A phenylalanine on one helix of gonadal protein gdl, from Eumetazoa, is the landmark of this site, an aromatic ring on a helical surface with many charged side chains. The binder is a 66-residue minibinder. Structures and outcomes alike are computed: a prediction, not an assay, decides each comparison.

Target sequence, possibly one domain of the protein: MDIANPTPQDLQAKLYFLMEQLQHMAGELPPKYQMRLPYELLSGLANSLLNDTIFEIVKGLMEIQHVTEKHLFQQRLQLLNQQKIECQEALSATVVDDKLNSIKAALFKKHKEELKEMDMKLVLQLDQKVADQQSILEKAGVPGFYVTNNPVEIQVQMRLCDFIIRLSKMDIPA

Starting binder: NEYKIAKDMVKMLYGDIDEEKLKENLEEGYEQYGPDFFYIFRAVIRIMAKSTSKEEVEEKLKELFE

Modelled complex:
């Protein structure tokens, strides 16, 4: 049964539980991450999580990540399959061993360039998805999220997402 | 154990496993690692884009995750 209008006592209990769990999870991390997760950040996060909407946002973002990765794996696999067919057709037309080695070398170079171009496109799509996720969480008012390319900052944000997912699986008071 | 996950991703991205195993590995990865799976995937693809061979990719992943 939903509680449409939680009491001040219900919200206080929820906040204390969330804060206790966030501090515990942050304490499990290496010191380099702990120094980036001060009490003020965790307190702000706990307050934002009193609103169940943020849990739904993060769940949706994880589904988008899942779909995105499937799509990108499939795109790259399709290219590899096309490359296999190209090799089979080119080699089936050649019976002289010396020319076979020359054809293999040319295809190897061509296929490496194609894979490099594909992987550069995949990086751009992945970077855009990271930026989109950051922007969605920032606009939702979740502390600790903003658009950044800094690897350490991204790792901290990933830890915060993990915390939120782990909390969503717990029995939260109220 | 990020290095083991990254090595499995390289196998998938180079097509060294069949499609059924690919689907199983993707679902297991999302269930077990959540946001970390996406981060590791992004790191693997970045290294692959900058590398000239599978051996170079595996060397760089070893440096990054060990």
């Amino acid at each position: 049964m939903d509680i449409a209008n939680p009491t001040p006592q219900d919200l206080q209990a929820k906040l204390y539980f969330l804060m206790e769990q966030l501090q515990h999870m942050a304490g499990e991390l290496p010191p380099k991450y702990q120094m980036r997760l001060p009490y003020e950040l965790l307190s702000g996060l706990a307050n934002s999580l009193l609103n169940d909407t943020i849990f739904e946002i993060v769940k949706g973002l994880m589904e988008i990540q899942h779909v995105t990765e499937k799509h990108l794996f499939q795109q790259r696999l399709q290219l590899l399959n096309q490359q296999k067919i190209e090799c089979q057709e080119a080699l089936s037309a050649t019976v002289v061993d010396d020319k076979l080695n020359s054809i293999k070398a040319a295809l190897f170079k061509k296929h490496k360039e194609e894979l490099k171009e594909m992987d550069m496109k995949l990086v751009l799509q992945l970077d855009q998805k990271v930026a989109d996720q950051q922007s969605i969480l920032e606009k939702a008012g979740v502390p600790g999220f903003y658009v950044t390319n800094n690897p350490v900052e991204i790792q901290v944000q990933m830890r915060l997402c993990d915390f939120i997912i782990r909390l969503s699986k717990m029995d939260i008071p109220a | 154990n990020e290095y083991k996950i990254a090595k499995d991703m390289v196998k998938m991205l180079y097509g060294d496993i069949d499609e059924e195993k690919l689907k199983e590995n993707l679902e297991e990865g999302y269930e077990q690692y959540g946001p970390d799976f996406f981060y590791i995937f992004r790191a693997v693809i970045r290294i692959m884009a900058k590398s000239t061979s599978k051996e170079e990719v595996e060397e760089k992943l070893k440096e990054l995750f060990e």

That phenylalanine is the target's F73, and binder helices 1, 2 and 3 all reach it. Helix 3 also runs along the target stretch from D119 to V130. Every mutation is in the binder, and each mutant is compared with the working design, the best so far, initially the starting sequence.

The first mutant is Y30D+F41M. Y30, on helix 2, packs against and hydrogen-bonds with target Q65, H66 and E69, while F41, on helix 3, lies against target E69, L72, F73 and L126. The pair hurts predicted binding and is dropped. The binder shifts, D30 pairs with target K70, and M41 keeps only F73. Losing two broad aromatic surfaces probably costs more than the salt bridge returns, though the effects cannot be separated.

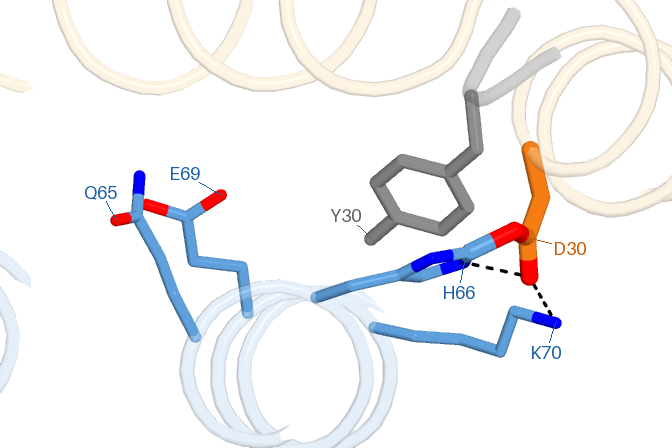
Y30D near target Q65, H66, E69 and K70, with the old side chain gray, the new one orange and target residues blue. Here and below, any dashes link polar atoms that lie close in one sampled model; only those that persist from model to model count as bonds in the text.

L22A shortens a helix 2 leucine that rests on target F73 and L77. Bearing this substitution, the binder is predicted to bind more strongly, and L22A enters the working design. A22 touches only L77 in this model. Reduced contact does not explain a gain, but a small side chain may let helix 2 settle more comfortably.

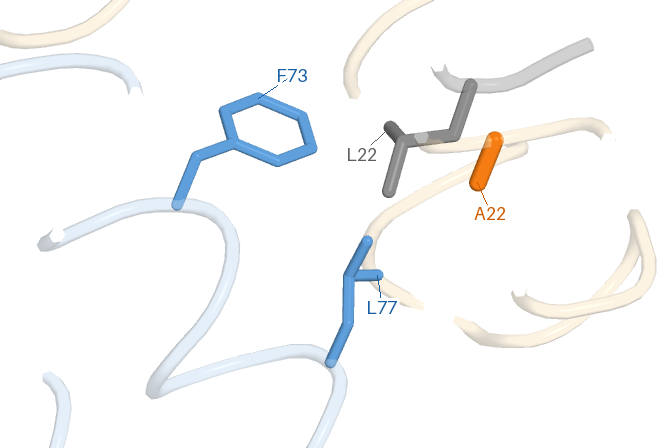
L22A beside target F73 and L77.

Next is Y30N+A49N. Y30 now only grazes target H66 and E69, and A49, late in helix 3, sits against target D119 and M120. The pair seems to diminish modelled affinity sharply and is set aside. N30 just brushes H66, and N49 keeps the alanine's partners, so the contacts say little. Asparagine is a poor helix former, which could matter at either position.

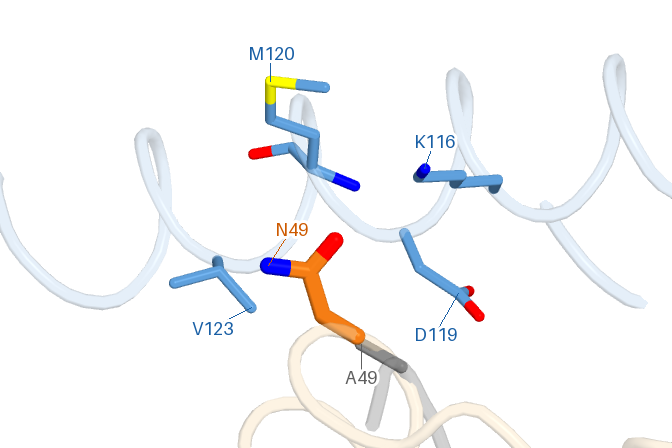
A49N with target K116, D119, M120 and V123.

M12F replaces a helix 1 methionine that leans on target F73. The computed verdict is strongly detrimental, so methionine stays. F12 still meets F73, and the contacts offer no clear cause. A rigid ring may fit poorly where a flexible chain can adapt.

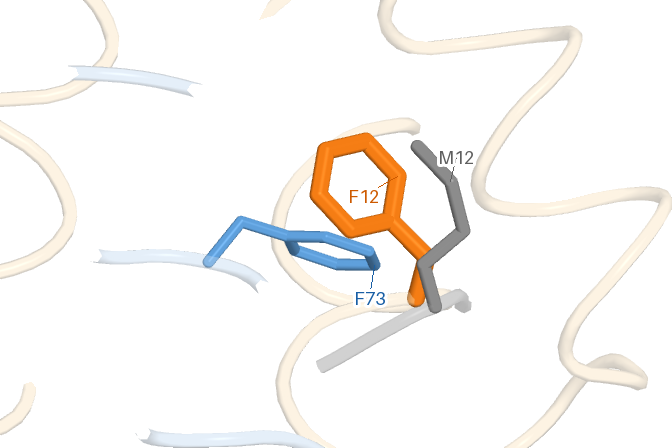
M12F next to target F73.

R46A trims a helix 3 arginine that lies across target V123 and forms a salt bridge with target D127. In the prediction this hurts binding badly, and it is not kept. A46 scarcely reaches V123, and the bridge is gone. Alanine probably leaves too little side chain to cover the valine, although this mutant alone cannot separate packing from charge.

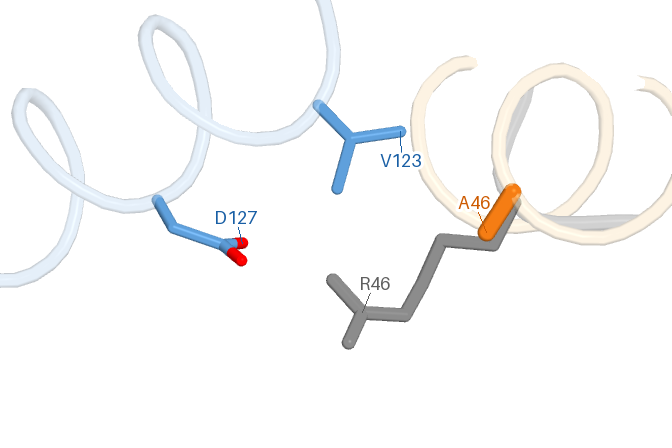
R46A facing target V123 and D127.

In E19L+F41H, helix 2's E19 starts in faint contact with target N81, and F41 spans target E69, L72, F73 and L126. The binder is expected to bind less strongly, and both mutations are discarded. L19 gains target L77, but H41 loses L72 and L126. As with methionine, the replacement at 41 gives up both leucines, suggesting that phenylalanine suits this hydrophobic patch, though neither replacement is tested alone.

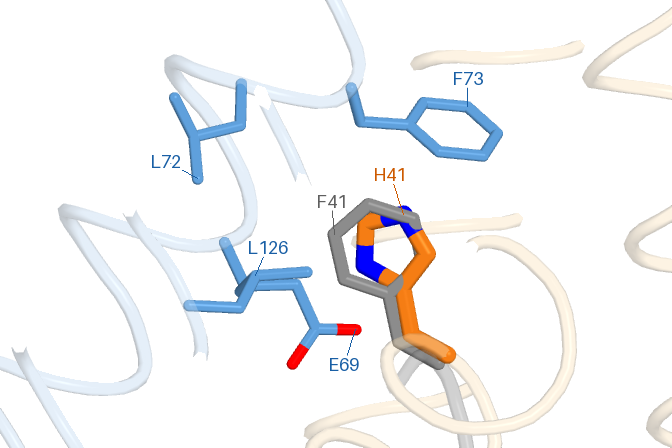
F41H among target E69, L72, F73 and L126.

E19R reverses the charge of that same glutamate at the fringe of target N81. It seems to diminish predicted affinity, and E19 remains. R19 merely skims target L77. Such light contacts leave the loss unexplained.

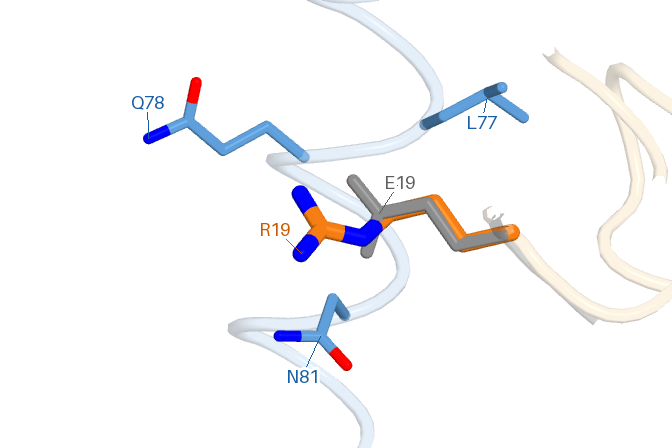
E19R near target L77, Q78 and N81.

R42K changes a helix 3 arginine that packs on target L126 and pairs with target D127. The model's verdict is detrimental, so arginine is retained. K42 preserves both the packing and the salt bridge. The difference may lie in arginine's flat guanidinium group, which offers more surface and more hydrogen-bond donors than lysine's amine.

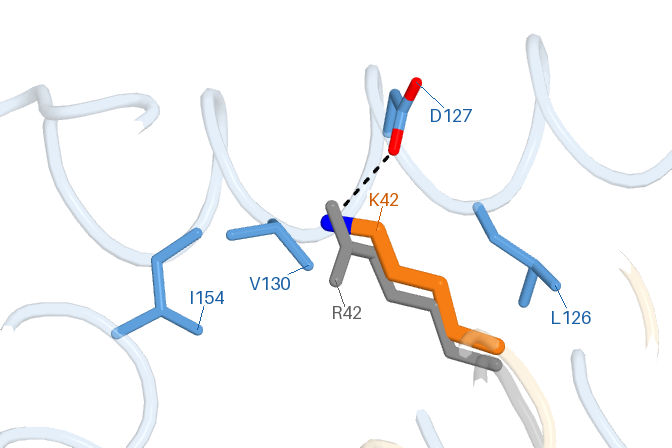
R42K with target L126, D127, V130 and I154.

F38S removes a helix 3 ring that contacts target Q65, E69, L126 and V130, at a position whose backbone hydrogen-bonds to E69. This helps predicted binding, and the working design becomes L22A+F38S. S38 keeps Q65 and hydrogen-bonds to E69, and binder Y30 also forms a hydrogen bond with that glutamate. A small polar group plausibly suits the carboxylate better than a bulky ring, even at the price of hydrophobic contact.

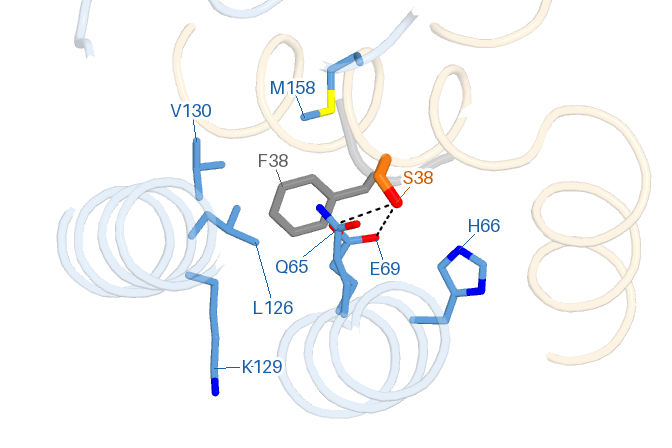
F38S amid target Q65, H66, E69, L126, K129, V130 and M158.

Y30Q+T52D alters two distant positions. Y30 lies against target H66, E69 and K70 and hydrogen-bonds to E69, while T52, in the loop after helix 3, makes a backbone hydrogen bond to target K112. With both substitutions the binder is predicted to bind more strongly, and both join the working design. Q30 hydrogen-bonds to E69 and to the backbone of H66. D52 keeps the K112 bond and adds a salt bridge to target K116. Either the glutamine's reach or the new charge pair could account for the gain.

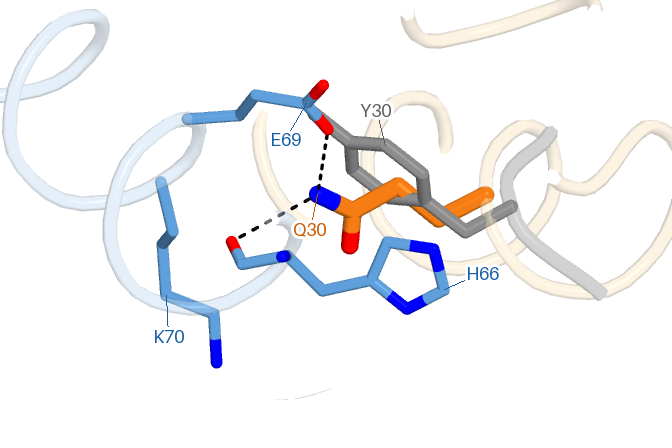
Y30Q beside target H66, E69 and K70.

R46L returns to the arginine that covers target V123 and pairs with D127. It seems to leave computed affinity intact, and the working design keeps R46. L46 packs on V123 with no salt bridge. Set beside the heavy loss with alanine in an earlier background, this suggests that covering the valine matters more here than charge.

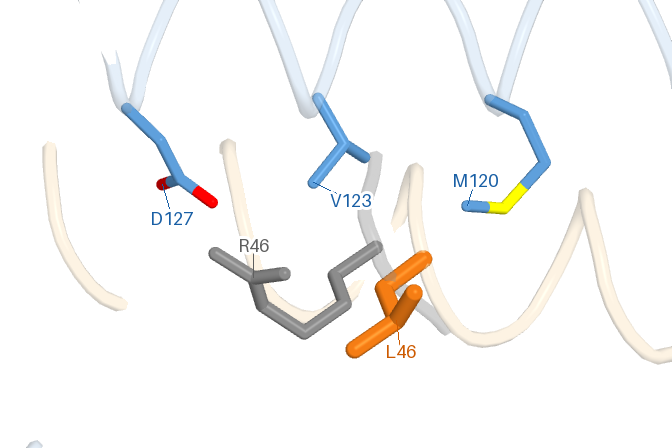
R46L with target M120, V123 and D127.

A22Y+A49E enlarges two alanines: A22, now touching target F73, and A49, against target D119 and M120. The predicted verdict is strongly detrimental, and both alanines stay. Y22 packs on F73 and L77 and hydrogen-bonds to the F73 backbone, while E49 keeps its neighbors and adds a backbone hydrogen bond to target K116. Despite these additions, tyrosine may crowd a position that fares better as alanine than as leucine, and glutamate brings like charge close to D119. Either could be responsible.

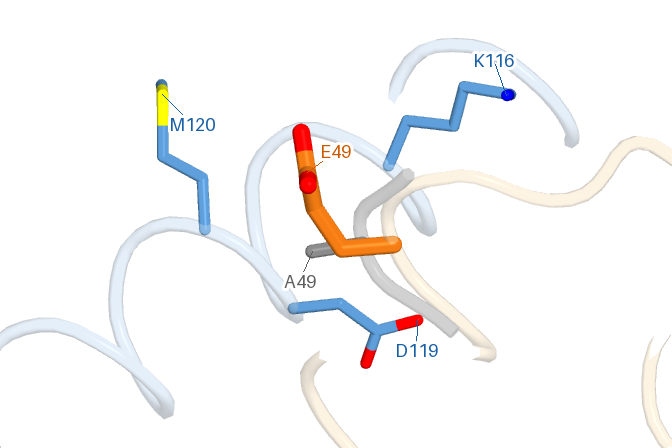
A49E near target K116, D119 and M120.

In Q30D+Y39Q, Q30 starts out hydrogen-bonded to target H66 and E69. Y39, on helix 3, hydrogen-bonds to target Q155 and packs on Q155 and M158. The combination greatly hurts modelled binding and is dropped. D30 trades its hydrogen bonds for a salt bridge with target K70, and Q39 retains only packing on Q155. Aspartate may be too short, and too acidic beside E69, but the lost tyrosine contacts could matter as much.

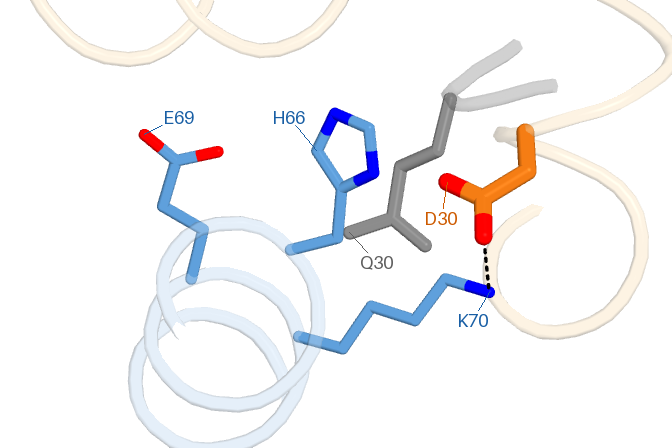
Q30D with target H66, E69 and K70.

L13E+R46H involves helix 1's L13, which packs on target F73 and R76 with a backbone hydrogen bond to R76, and R46, over target V123 and D127. The binder is predicted to bind less strongly, so neither is adopted. E13 keeps the same contacts without forming a salt bridge, and H46 stays on V123 and hydrogen-bonds to D127. Since leucine is tolerated at 46, the missing bridge there is an unlikely cause. A carboxylate beside F73 is a plausible one, though histidine's shape may contribute.

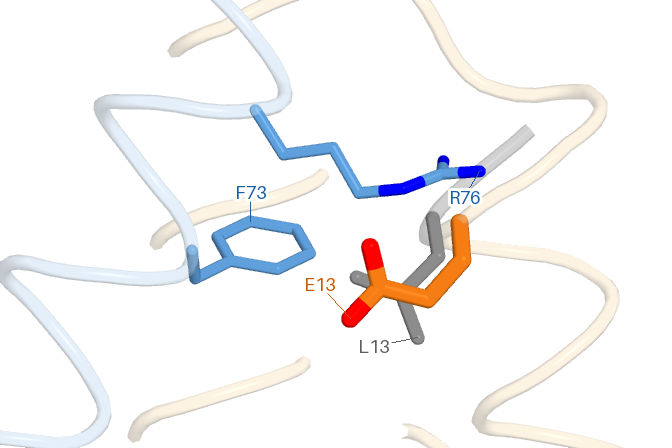
L13E beside target F73 and R76.

S38F+I40A restores the ring at 38, where serine touches target Q65 and hydrogen-bonds to E69, and shortens helix 3's I40, which has no consistent target contact. The pair seems to diminish predicted affinity and is not carried forward. F38 spreads over target Q65, E69, L126, K129 and V130, while binder Y39 loses its hydrogen bond to target Q155. This agrees with the earlier preference for serine, although I40A might also loosen the binder's own packing.

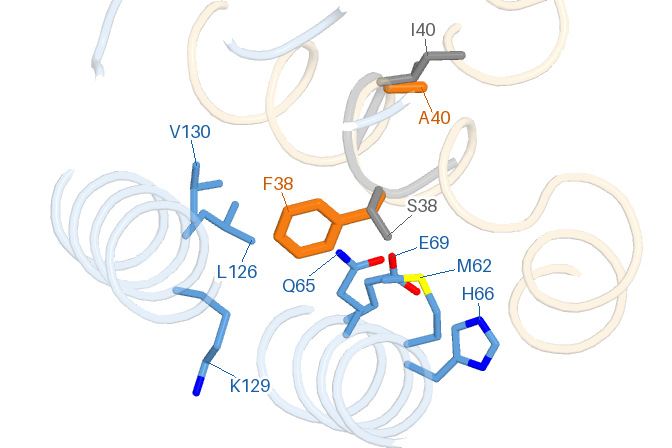
S38F+I40A with target M62, Q65, H66, E69, L126, K129 and V130.

D36L replaces an aspartate near the start of helix 3 that pairs with target R159. The computed verdict is inconsequential, and D36 stays. L36 packs on target M158, and binder E2 takes up a salt bridge with R159. The new contacts may simply offset the lost one.

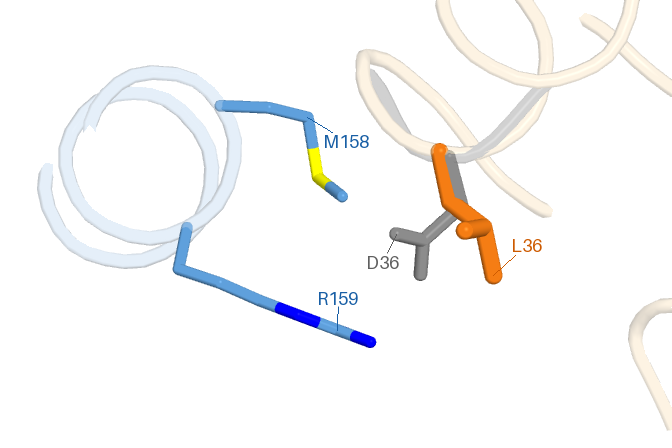
D36L near target M158 and R159.

The best design is L22A+Y30Q+F38S+T52D. It is predicted to bind far better than the start, with a confidently modelled interface.

Final binder: NEYKIAKDMVKMLYGDIDEEKAKENLEEGQEQYGPDFSYIFRAVIRIMAKSDSKEEVEEKLKELFE

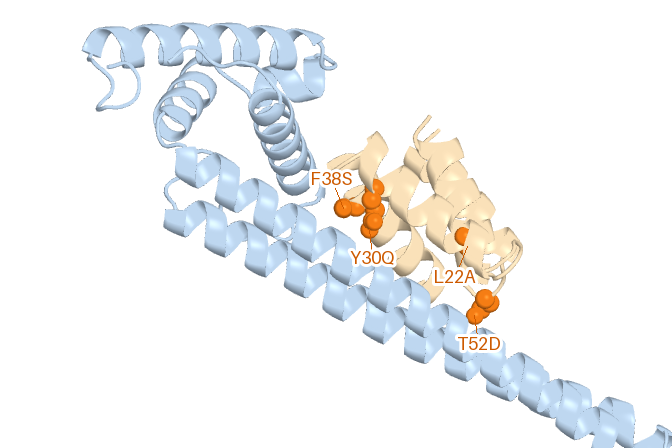
The final complex, with the target pale blue, the binder pale orange and the side chains that differ from the start as orange spheres.

Around target F73, the predictions favor nonpolar side chains of modest size: methionine at binder position 12, leucine at 13 and a small alanine at 22. Around target E69, they favor neutral hydrogen-bonding groups, with serine at 38 supported by a single mutation and glutamine at 30 only as part of a pair. Along helix 3, they favor arginine at 42 for target D127 and enough bulk at 46, arginine or leucine, to cover target V123. Paired mutants give weaker support for keeping Y39, F41 and A49 and for an aspartate at 52 near target K116, while position 36 accepts aspartate or leucine.

The predictions disfavor phenylalanine at binder positions 12 and 38, arginine at 19, lysine at 42 and alanine at 46. Aspartate or asparagine at 30, and larger residues at 49, appear only in losing pairs and warrant caution. On this target, a side chain that fits its surroundings can do better in the models than one that touches more residues.